The target is a GFA family protein from Actinomycetota, possibly a single domain of a longer chain. The site spans an exposed strand, a neighbouring hydrophobic patch and an acidic loop, and the binder is a nanobody that reaches it mainly through CDR3.

Target sequence: MSEPFLSVAQCHCTNCKKISGGTGTVNGRVPREAIRVLAGDQLLRTFQPTEGTAKTFCSGCGSNLFGGGWPASKQASVRLSAIDSPVEDKPESHIFVRSAAPWETLPDDGIPRYEVRPSS

Starting nanobody: QVQLVESGGGLVQPGGSLRLSCAASGFTFSYADMGWFRQDPGKEREFVAALSSRDGRTAYADSVKGRFTISRDNAKNTLYLQMNNPKPEDTAVYYCARLYYLGLPLGAVLPVYWGQGTQVTVSS

The predicted pose of the binder on its target:
Amino acid sequence: MSEPFLSVAQCHCTNCKKISGGTGTVNGRVPREAIRVLAGDQLLRTFQPTEGTAKTFCSGCGSNLFGGGWPASKQASVRLSAIDSPVEDKPESHIFVRSAAPWETLPDDGIPRYEVRPSS
Amino acid sequence: QVQLVESGGGLVQPGGSLRLSCAASGFTFSYADMGWFRQDPGKEREFVAALSSRDGRTAYADSVKGRFTISRDNAKNTLYLQMNNPKPEDTAVYYCARLYYLGLPLGAVLPVYWGQGTQVTVSS
């Protein structure tokens, strides 16, 4: 049937740098219903930035988990770093590179780099 | 390339038992988080059980706790669901899934690959 994610991107935007505490987040897009919270839903906290979509993290361990406006939006972003088992998926693009940290050397990985994001 | 093939479904009487199997190929099974879901006709797939590869942690839907047991045999690349004391409301198509487990202490899962399903019918 298909890939586990609709798309995978590494985001270098200011919000993603702040929530990761590093160079940004690597995100896999999924339909919102694919994410199933089985236990610990009381630990979920949501931050709504002035600009951008809601970000969800775990208050018990600090892990950044979801973005893209989950659970209200039809699609959500899952932070690949939050997955406990090895993830084989890799970014297909770098987005918001105009905001990439000055201390970061962007990898020479051959995938598209977008100042903001690809059109569509 | 990822393949999940369920077997062991069929007719079972209330109070009996049935064991479902899921043969996995196309990935390193021992590193994968796995689960079982089920679906009634016309309804969305319902979570049944999950098993973490990292620490062996399990999660169960409240409706099956104490009756169903998820387990795995990494040498055989096989996931199991032991269904004890089944009830008529357990009648469904049961799906094996490879999933991602997210963030301790949170118990969230993301199913990423599905099998074809096996029918379980609990009579009477």
């Amino acid at each position: 049937m298909s890939e586990p994610f609709l798309s995978v991107a590494q985001c270098h935007c200011t919000n993603c740098k702040k929530i990761s505490g590093g160079t940004g987040t690597v995100n896999g897009r999924v339909p919102r219903e694919a994410i199933r919270v089985l236990a610990g839903d009381q630990l979920l906290r949501t931050f709504q930035p002035t600009e951008g979509t809601a970000k969800t993290f775990c208050s018990g361990c600090g892990s950044n988990l979801f973005g893209g406006g989950w659970p209200a939006s039809k699609q959500a972003s899952v932070r690949l770093s939050a997955i406990d088992s090895p993830v084989e998926d890799k970014p297909e693009s770098h987005i918001f590179v105009r905001s990439a940290a000055p201390w970061e050397t962007l990898p020479d990985d051959g995938i598209p780099r977008y100042e903001v994001r690809p059109s569509s | 390339q990822v393949q999940l093939v369920e077997s062991g479904g069929g007719l079972v009487q209330p109070g009996g038992s049935l064991r479902l199997s899921c043969a996995a190929s196309g990935f390193t099974f021992s590193y994968a988080d796995m689960g079982w879901f089920r679906q009634d006709p016309g309804k969305e797939r319902e979570f049944v059980a999950a098993l973490s590869s990292r620490d062996g942690r399990t999660a169960y839907a409240d409706s099956v706790k104490g009756r169903f047991t998820i387990s795995r045999d990494n040498a055989k690349n096989t996931l199991y669901l032991q269904m004890n004391n089944p009830k008529p409301e357990d009648t469904a198509v049961y799906y094996c899934a490879r999933l991602y487990y997210l963030g301790l202490p949170l118990g969230a899962v993301l199913p990423v690959y599905w099998g074809q399903g096996t029918q379980v019918t609990v009579s009477s």

Numbering is sequential along each chain, with no antibody scheme. All structures and changes in binding are computed, and none is measured. At the start, CDR3 pairs its backbone with target Arg36, Leu38 and Ala39, while binder Tyr100 rests against target Phe5, Ile83 and Val87.

Changing proline 111 to isoleucine in CDR3 ranks better. The proline only grazes target Ala34 and Arg36, whereas isoleucine packs against both and makes a backbone hydrogen bond with Ala34. Proline lacks an amide hydrogen, so replacing it probably lets the strand pairing extend. This becomes the best design so far.

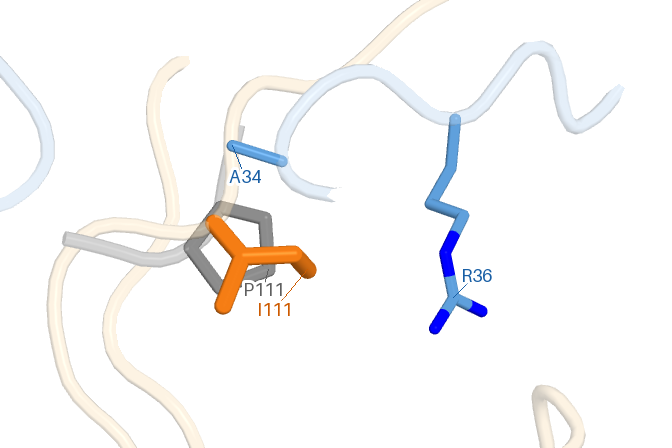
Proline 111 to isoleucine beside target Ala34 and Arg36, with the old side chain gray, the new one orange and target residues blue. Only one of the repeated predictions is pictured each time, with dashes for its possible hydrogen bonds; the text follows the consensus of the predictions, so the two can differ.

Alanine 108 to asparagine, also in CDR3, is predicted to bind worse and is dropped. Asparagine fills more space against target Val37 and Phe66, which alanine scarcely reaches, but a polar amide may be costly among these hydrophobic groups.

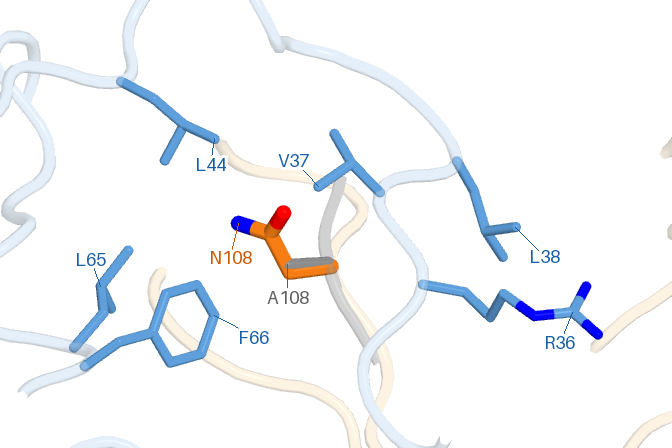
Alanine 108 to asparagine near target Val37, Leu38 and Phe66.

With serine 53 to arginine in CDR2 and isoleucine 111 to proline, predicted affinity is lower. The arginine gains a hydrogen bond to the backbone of target Asp84 and packs on Pro86, but proline gives up the bond with target Ala34. That loss is a plausible cause, and neither substitution stays.

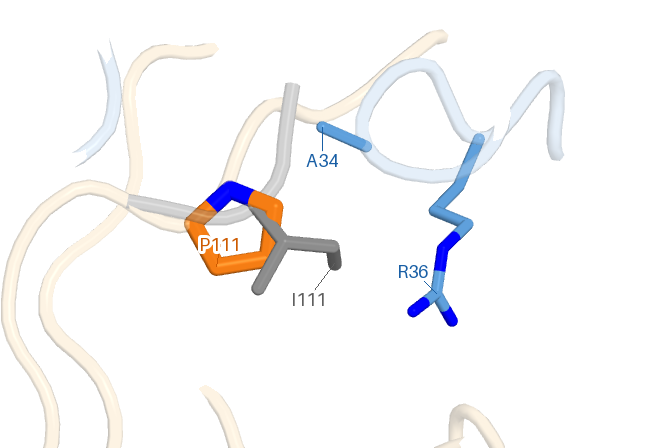
Isoleucine 111 to proline beside target Ala34 and Arg36.

A CDR3 variant combining glycine 107 to methionine, isoleucine 111 to tryptophan and tyrosine 113 to histidine ranks worse and is set aside. Methionine adds packing on target Leu38 and Ala39. Tryptophan keeps the backbone bond with target Ala34 but no longer packs there, and histidine loosens contact with target Glu3. Their separate effects are unresolved.

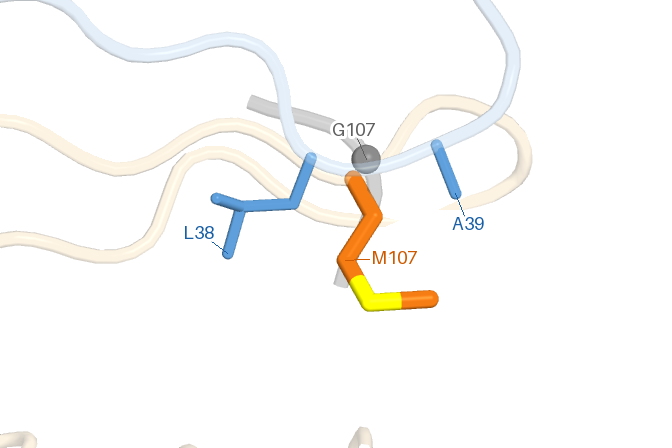
Glycine 107 to methionine beside target Leu38 and Ala39.

Alanine 108 to valine leaves the ranking about the same, so alanine stays. Valine adds packing on target Val37 and Leu44. Like asparagine, it costs binder Ile111 its packing on target Ala34, so the difference between the two more likely reflects polarity.

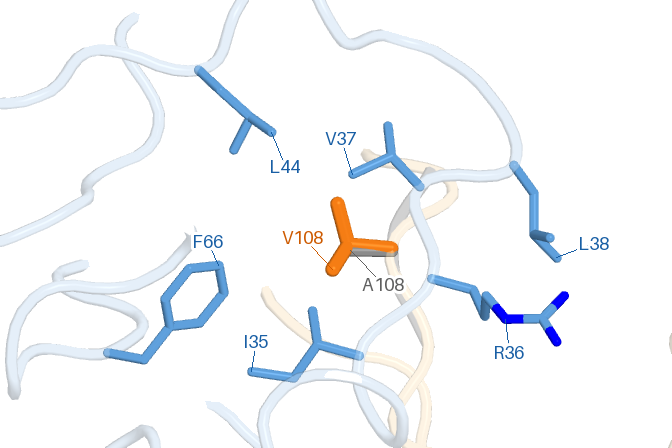
Alanine 108 to valine near target Val37, Leu44 and Phe66.

Pairing tyrosine 100 to phenylalanine with isoleucine 111 to proline is expected to hurt. Phenylalanine preserves the ring's contacts and adds target Pro4, while proline again forfeits the backbone bond with target Ala34. Suspicion falls on the proline, and both are discarded.

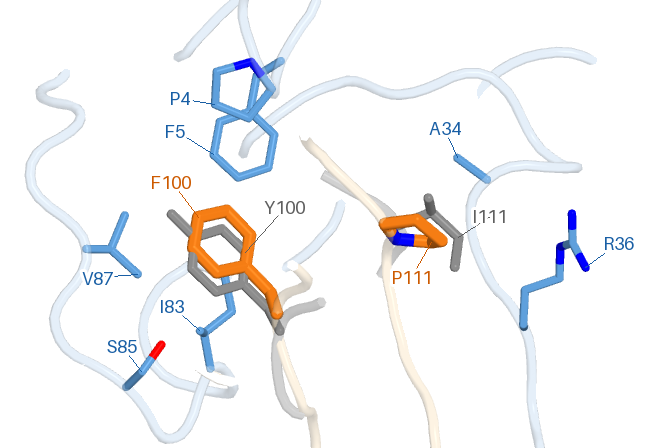
Tyrosine 100 to phenylalanine and isoleucine 111 to proline, with target Phe5, Ile83, Ala34 and Arg36.

Tyrosine 101 to methionine with glycine 103 to glutamate, both in CDR3, gives higher predicted affinity. Methionine retains the backbone bond with target Asp84 but sheds the packing there. Glutamate hydrogen-bonds to target Ser63, though it sits near the like charge of Asp84, which now forms a salt bridge with binder Arg57. The new polar contacts may outweigh that repulsion, and both substitutions enter the best design so far.

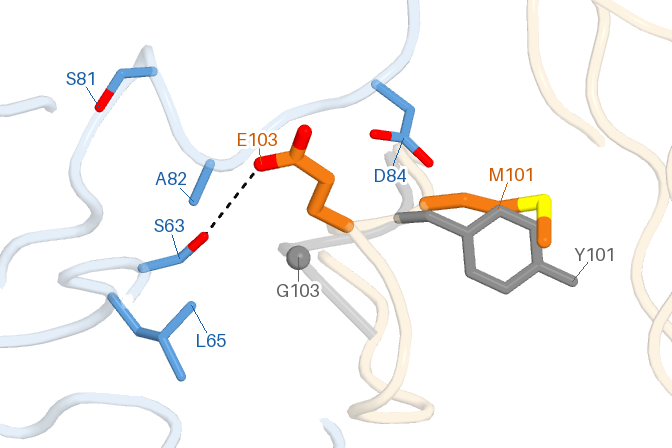
Glycine 103 to glutamate and tyrosine 101 to methionine near target Ser63, Ala82 and Asp84.

Leucine 102 to isoleucine together with isoleucine 111 to valine ranks far worse and is not kept. Position 102 still touches target Phe66 and Ala82. The shorter valine holds the backbone bond but loses packing on target Ala34 and Arg36, and nearby binder residues let go of target Glu3 and Pro4. These losses may contribute, but hardly explain so large a drop.

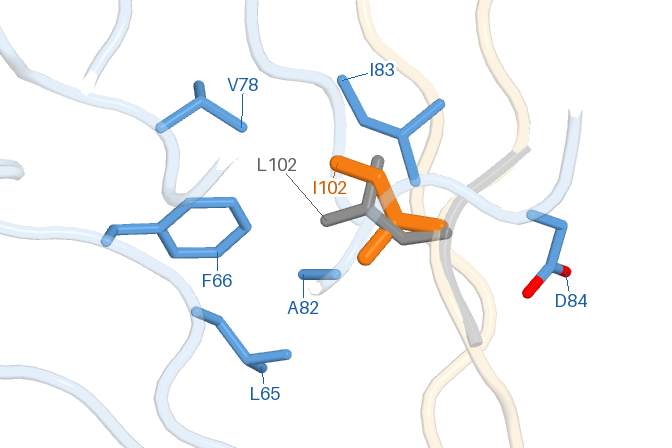
Leucine 102 to isoleucine near target Phe66, Ala82 and Ile83.

The combination of tyrosine 31 to threonine in CDR1, leucine 102 to isoleucine and leucine 106 to glycine is predicted to bind better, and all three carry forward. Position 31 remains peripheral, Ile102 trades target Phe66 for Ile83, and glycine gives up packing on target Gly40, Leu44 and Leu65. The pose shifts, with binder Thr28 and Tyr100 gaining hydrogen bonds to target Glu88 and Asp89, respectively.

CDR3 also slides by one residue along the strand. Binder Ala108, Leu110 and Val112 now make the backbone bonds, and Ile111 lies against target Ile35 and Val78. Glycine's flexibility may permit this, although no substitution can be credited alone.

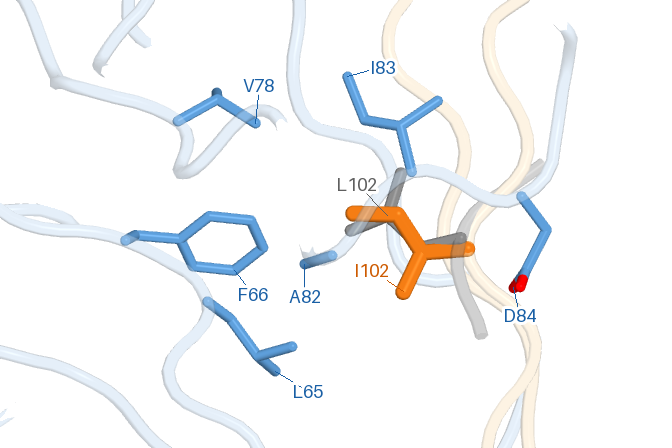
Leucine 102 to isoleucine among target Phe66, Ala82, Ile83 and Asp84.

Predicted affinity is far lower with valine 109 to lysine, so valine remains. Valine packs on target Val37, whereas lysine packs on Leu38 and makes a backbone bond with Arg36. The hydrogen bonds to target Glu88 and Asp89 disappear. A charged side chain seems to pull this segment out of its hydrophobic seat.

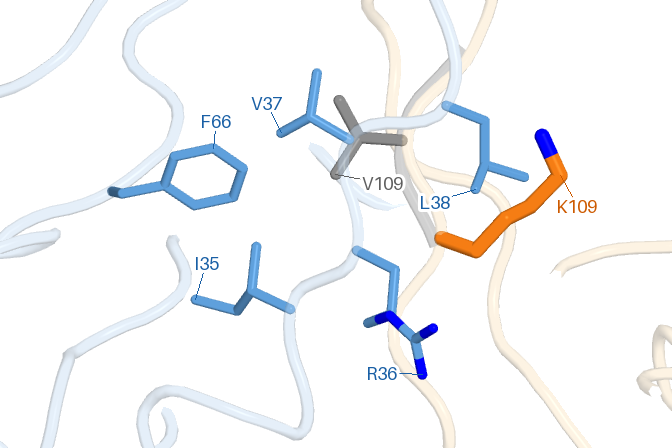
Valine 109 to lysine near target Arg36, Val37 and Leu38.

Alanine 108 to valine, tried in the shifted pose, makes no appreciable difference to the ranking and is not adopted. Both residues make backbone bonds with target Leu38 and Ala39, and valine adds packing on Leu38. The backbone appears to do the work here.

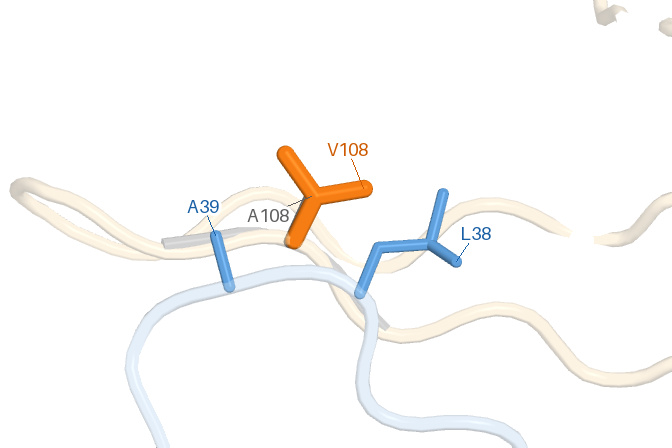
Alanine 108 to valine beside target Leu38 and Ala39.

Arginine 54 to lysine in CDR2, with tyrosine 100 to phenylalanine, ranks far worse and is rejected. The variant has no reliable modelled pose, so its contacts cannot be read. Arg54 has no stable contact to lose, while phenylalanine lacks the hydroxyl that presumably bonds to target Asp89. That points tentatively to position 100.

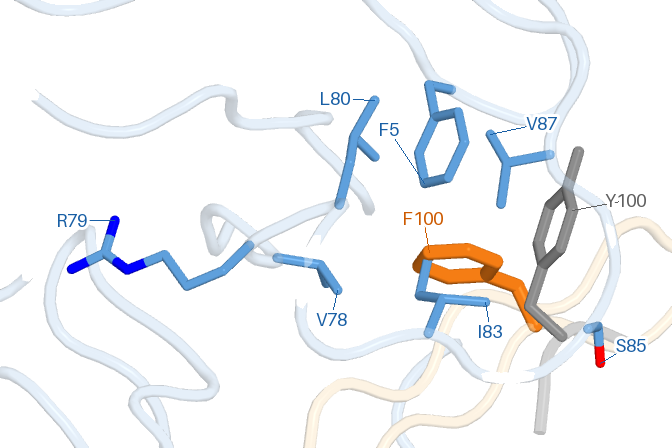
Tyrosine 100 to phenylalanine, overlaid on the earlier pose, near target Phe5, Ile83 and Ser85.

A variant with leucine 99 to proline, tyrosine 100 to glutamate and leucine 110 to glycine is predicted to bind far worse. Proline loses a faint contact with target Ser85. Glutamate hydrogen-bonds to Ser85 but abandons target Pro4, Phe5 and Asp89, and glycine keeps its backbone bond while losing target Leu38. The combined loss of packing is a likely cause, and none is retained.

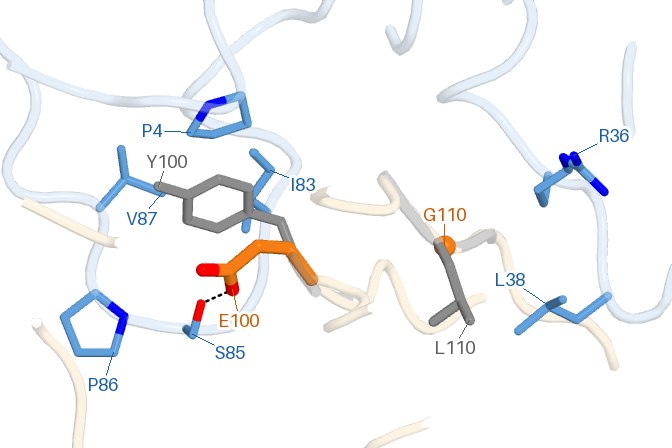
Tyrosine 100 to glutamate and leucine 110 to glycine, with target Pro4, Leu38, Ile83 and Ser85.

On its own, tyrosine 100 to arginine ranks worse, so tyrosine stays. Arginine forms a salt bridge with target Asp89 and bonds to the backbone of Glu3, but the pose shifts and packing on target Pro4 and Phe5 is lost. Matching the charge apparently cannot replace the ring.

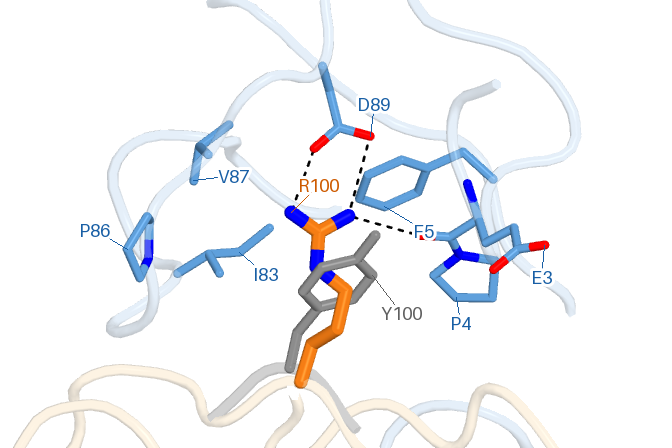
Tyrosine 100 to arginine among target Glu3, Phe5, Ile83 and Asp89.

Isoleucine 111 to glutamate is expected to hurt greatly and is discarded. The residue leaves target Ile35 and Val78 for a salt bridge with Arg36 and a backbone bond with Ala34, resembling the earlier strand alignment. The pose moves and the bonds to target Glu88 and Asp89 vanish, suggesting that the isoleucine anchors the shifted arrangement.

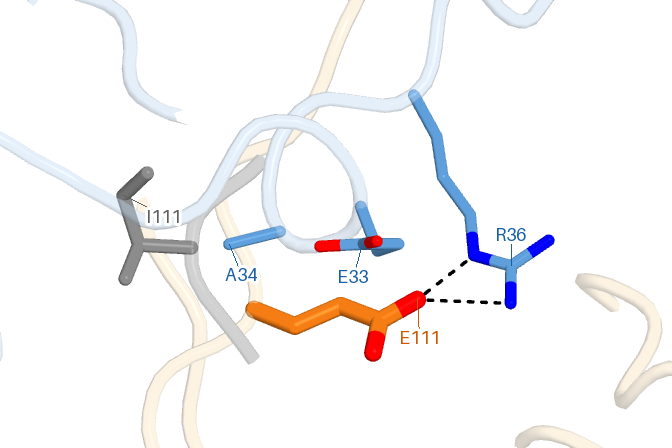
Isoleucine 111 to glutamate, with the old binder overlaid on the new pose, near target Glu33, Ala34 and Arg36.

The best design overall carries Thr31, Met101, Ile102, Glu103, Gly106 and Ile111. It ranks far better than the start, with a confidently predicted interface.

Final nanobody: QVQLVESGGGLVQPGGSLRLSCAASGFTFSTADMGWFRQDPGKEREFVAALSSRDGRTAYADSVKGRFTISRDNAKNTLYLQMNNPKPEDTAVYYCARLYMIELPGGAVLIVYWGQGTQVTVSS

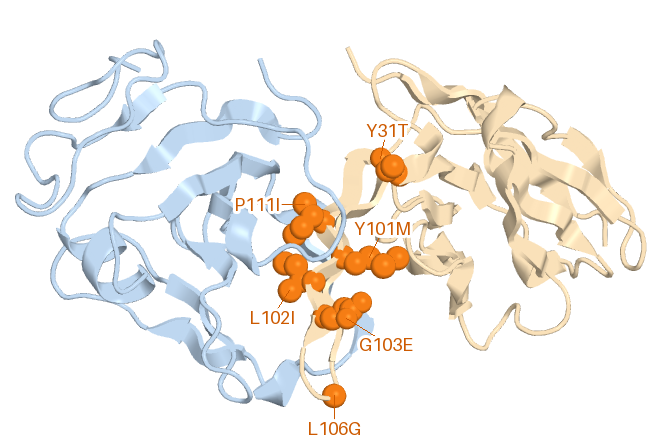
The final complex, with the target pale blue, the binder pale orange and side chains that differ from the start as orange spheres.

The predictions favor a CDR3 that pairs its backbone along target Ala34 to Ala39, using binder positions 108, 110 and 112, with alanine or valine serving equally at 108. Between these, they favor hydrophobic side chains: valine at 109 against target Val37, and isoleucine at 111 against target Ile35 and Val78. Binder Leu104 and Pro105 cover the patch around target Cys58. Position 100 does best as tyrosine, which both packs on target Pro4, Phe5 and Ile83 and hydrogen-bonds to Asp89. The changes to avoid are proline at 111, charge at 109 or 111, and trading the ring at 100 for a charged group, even when a salt bridge is on offer.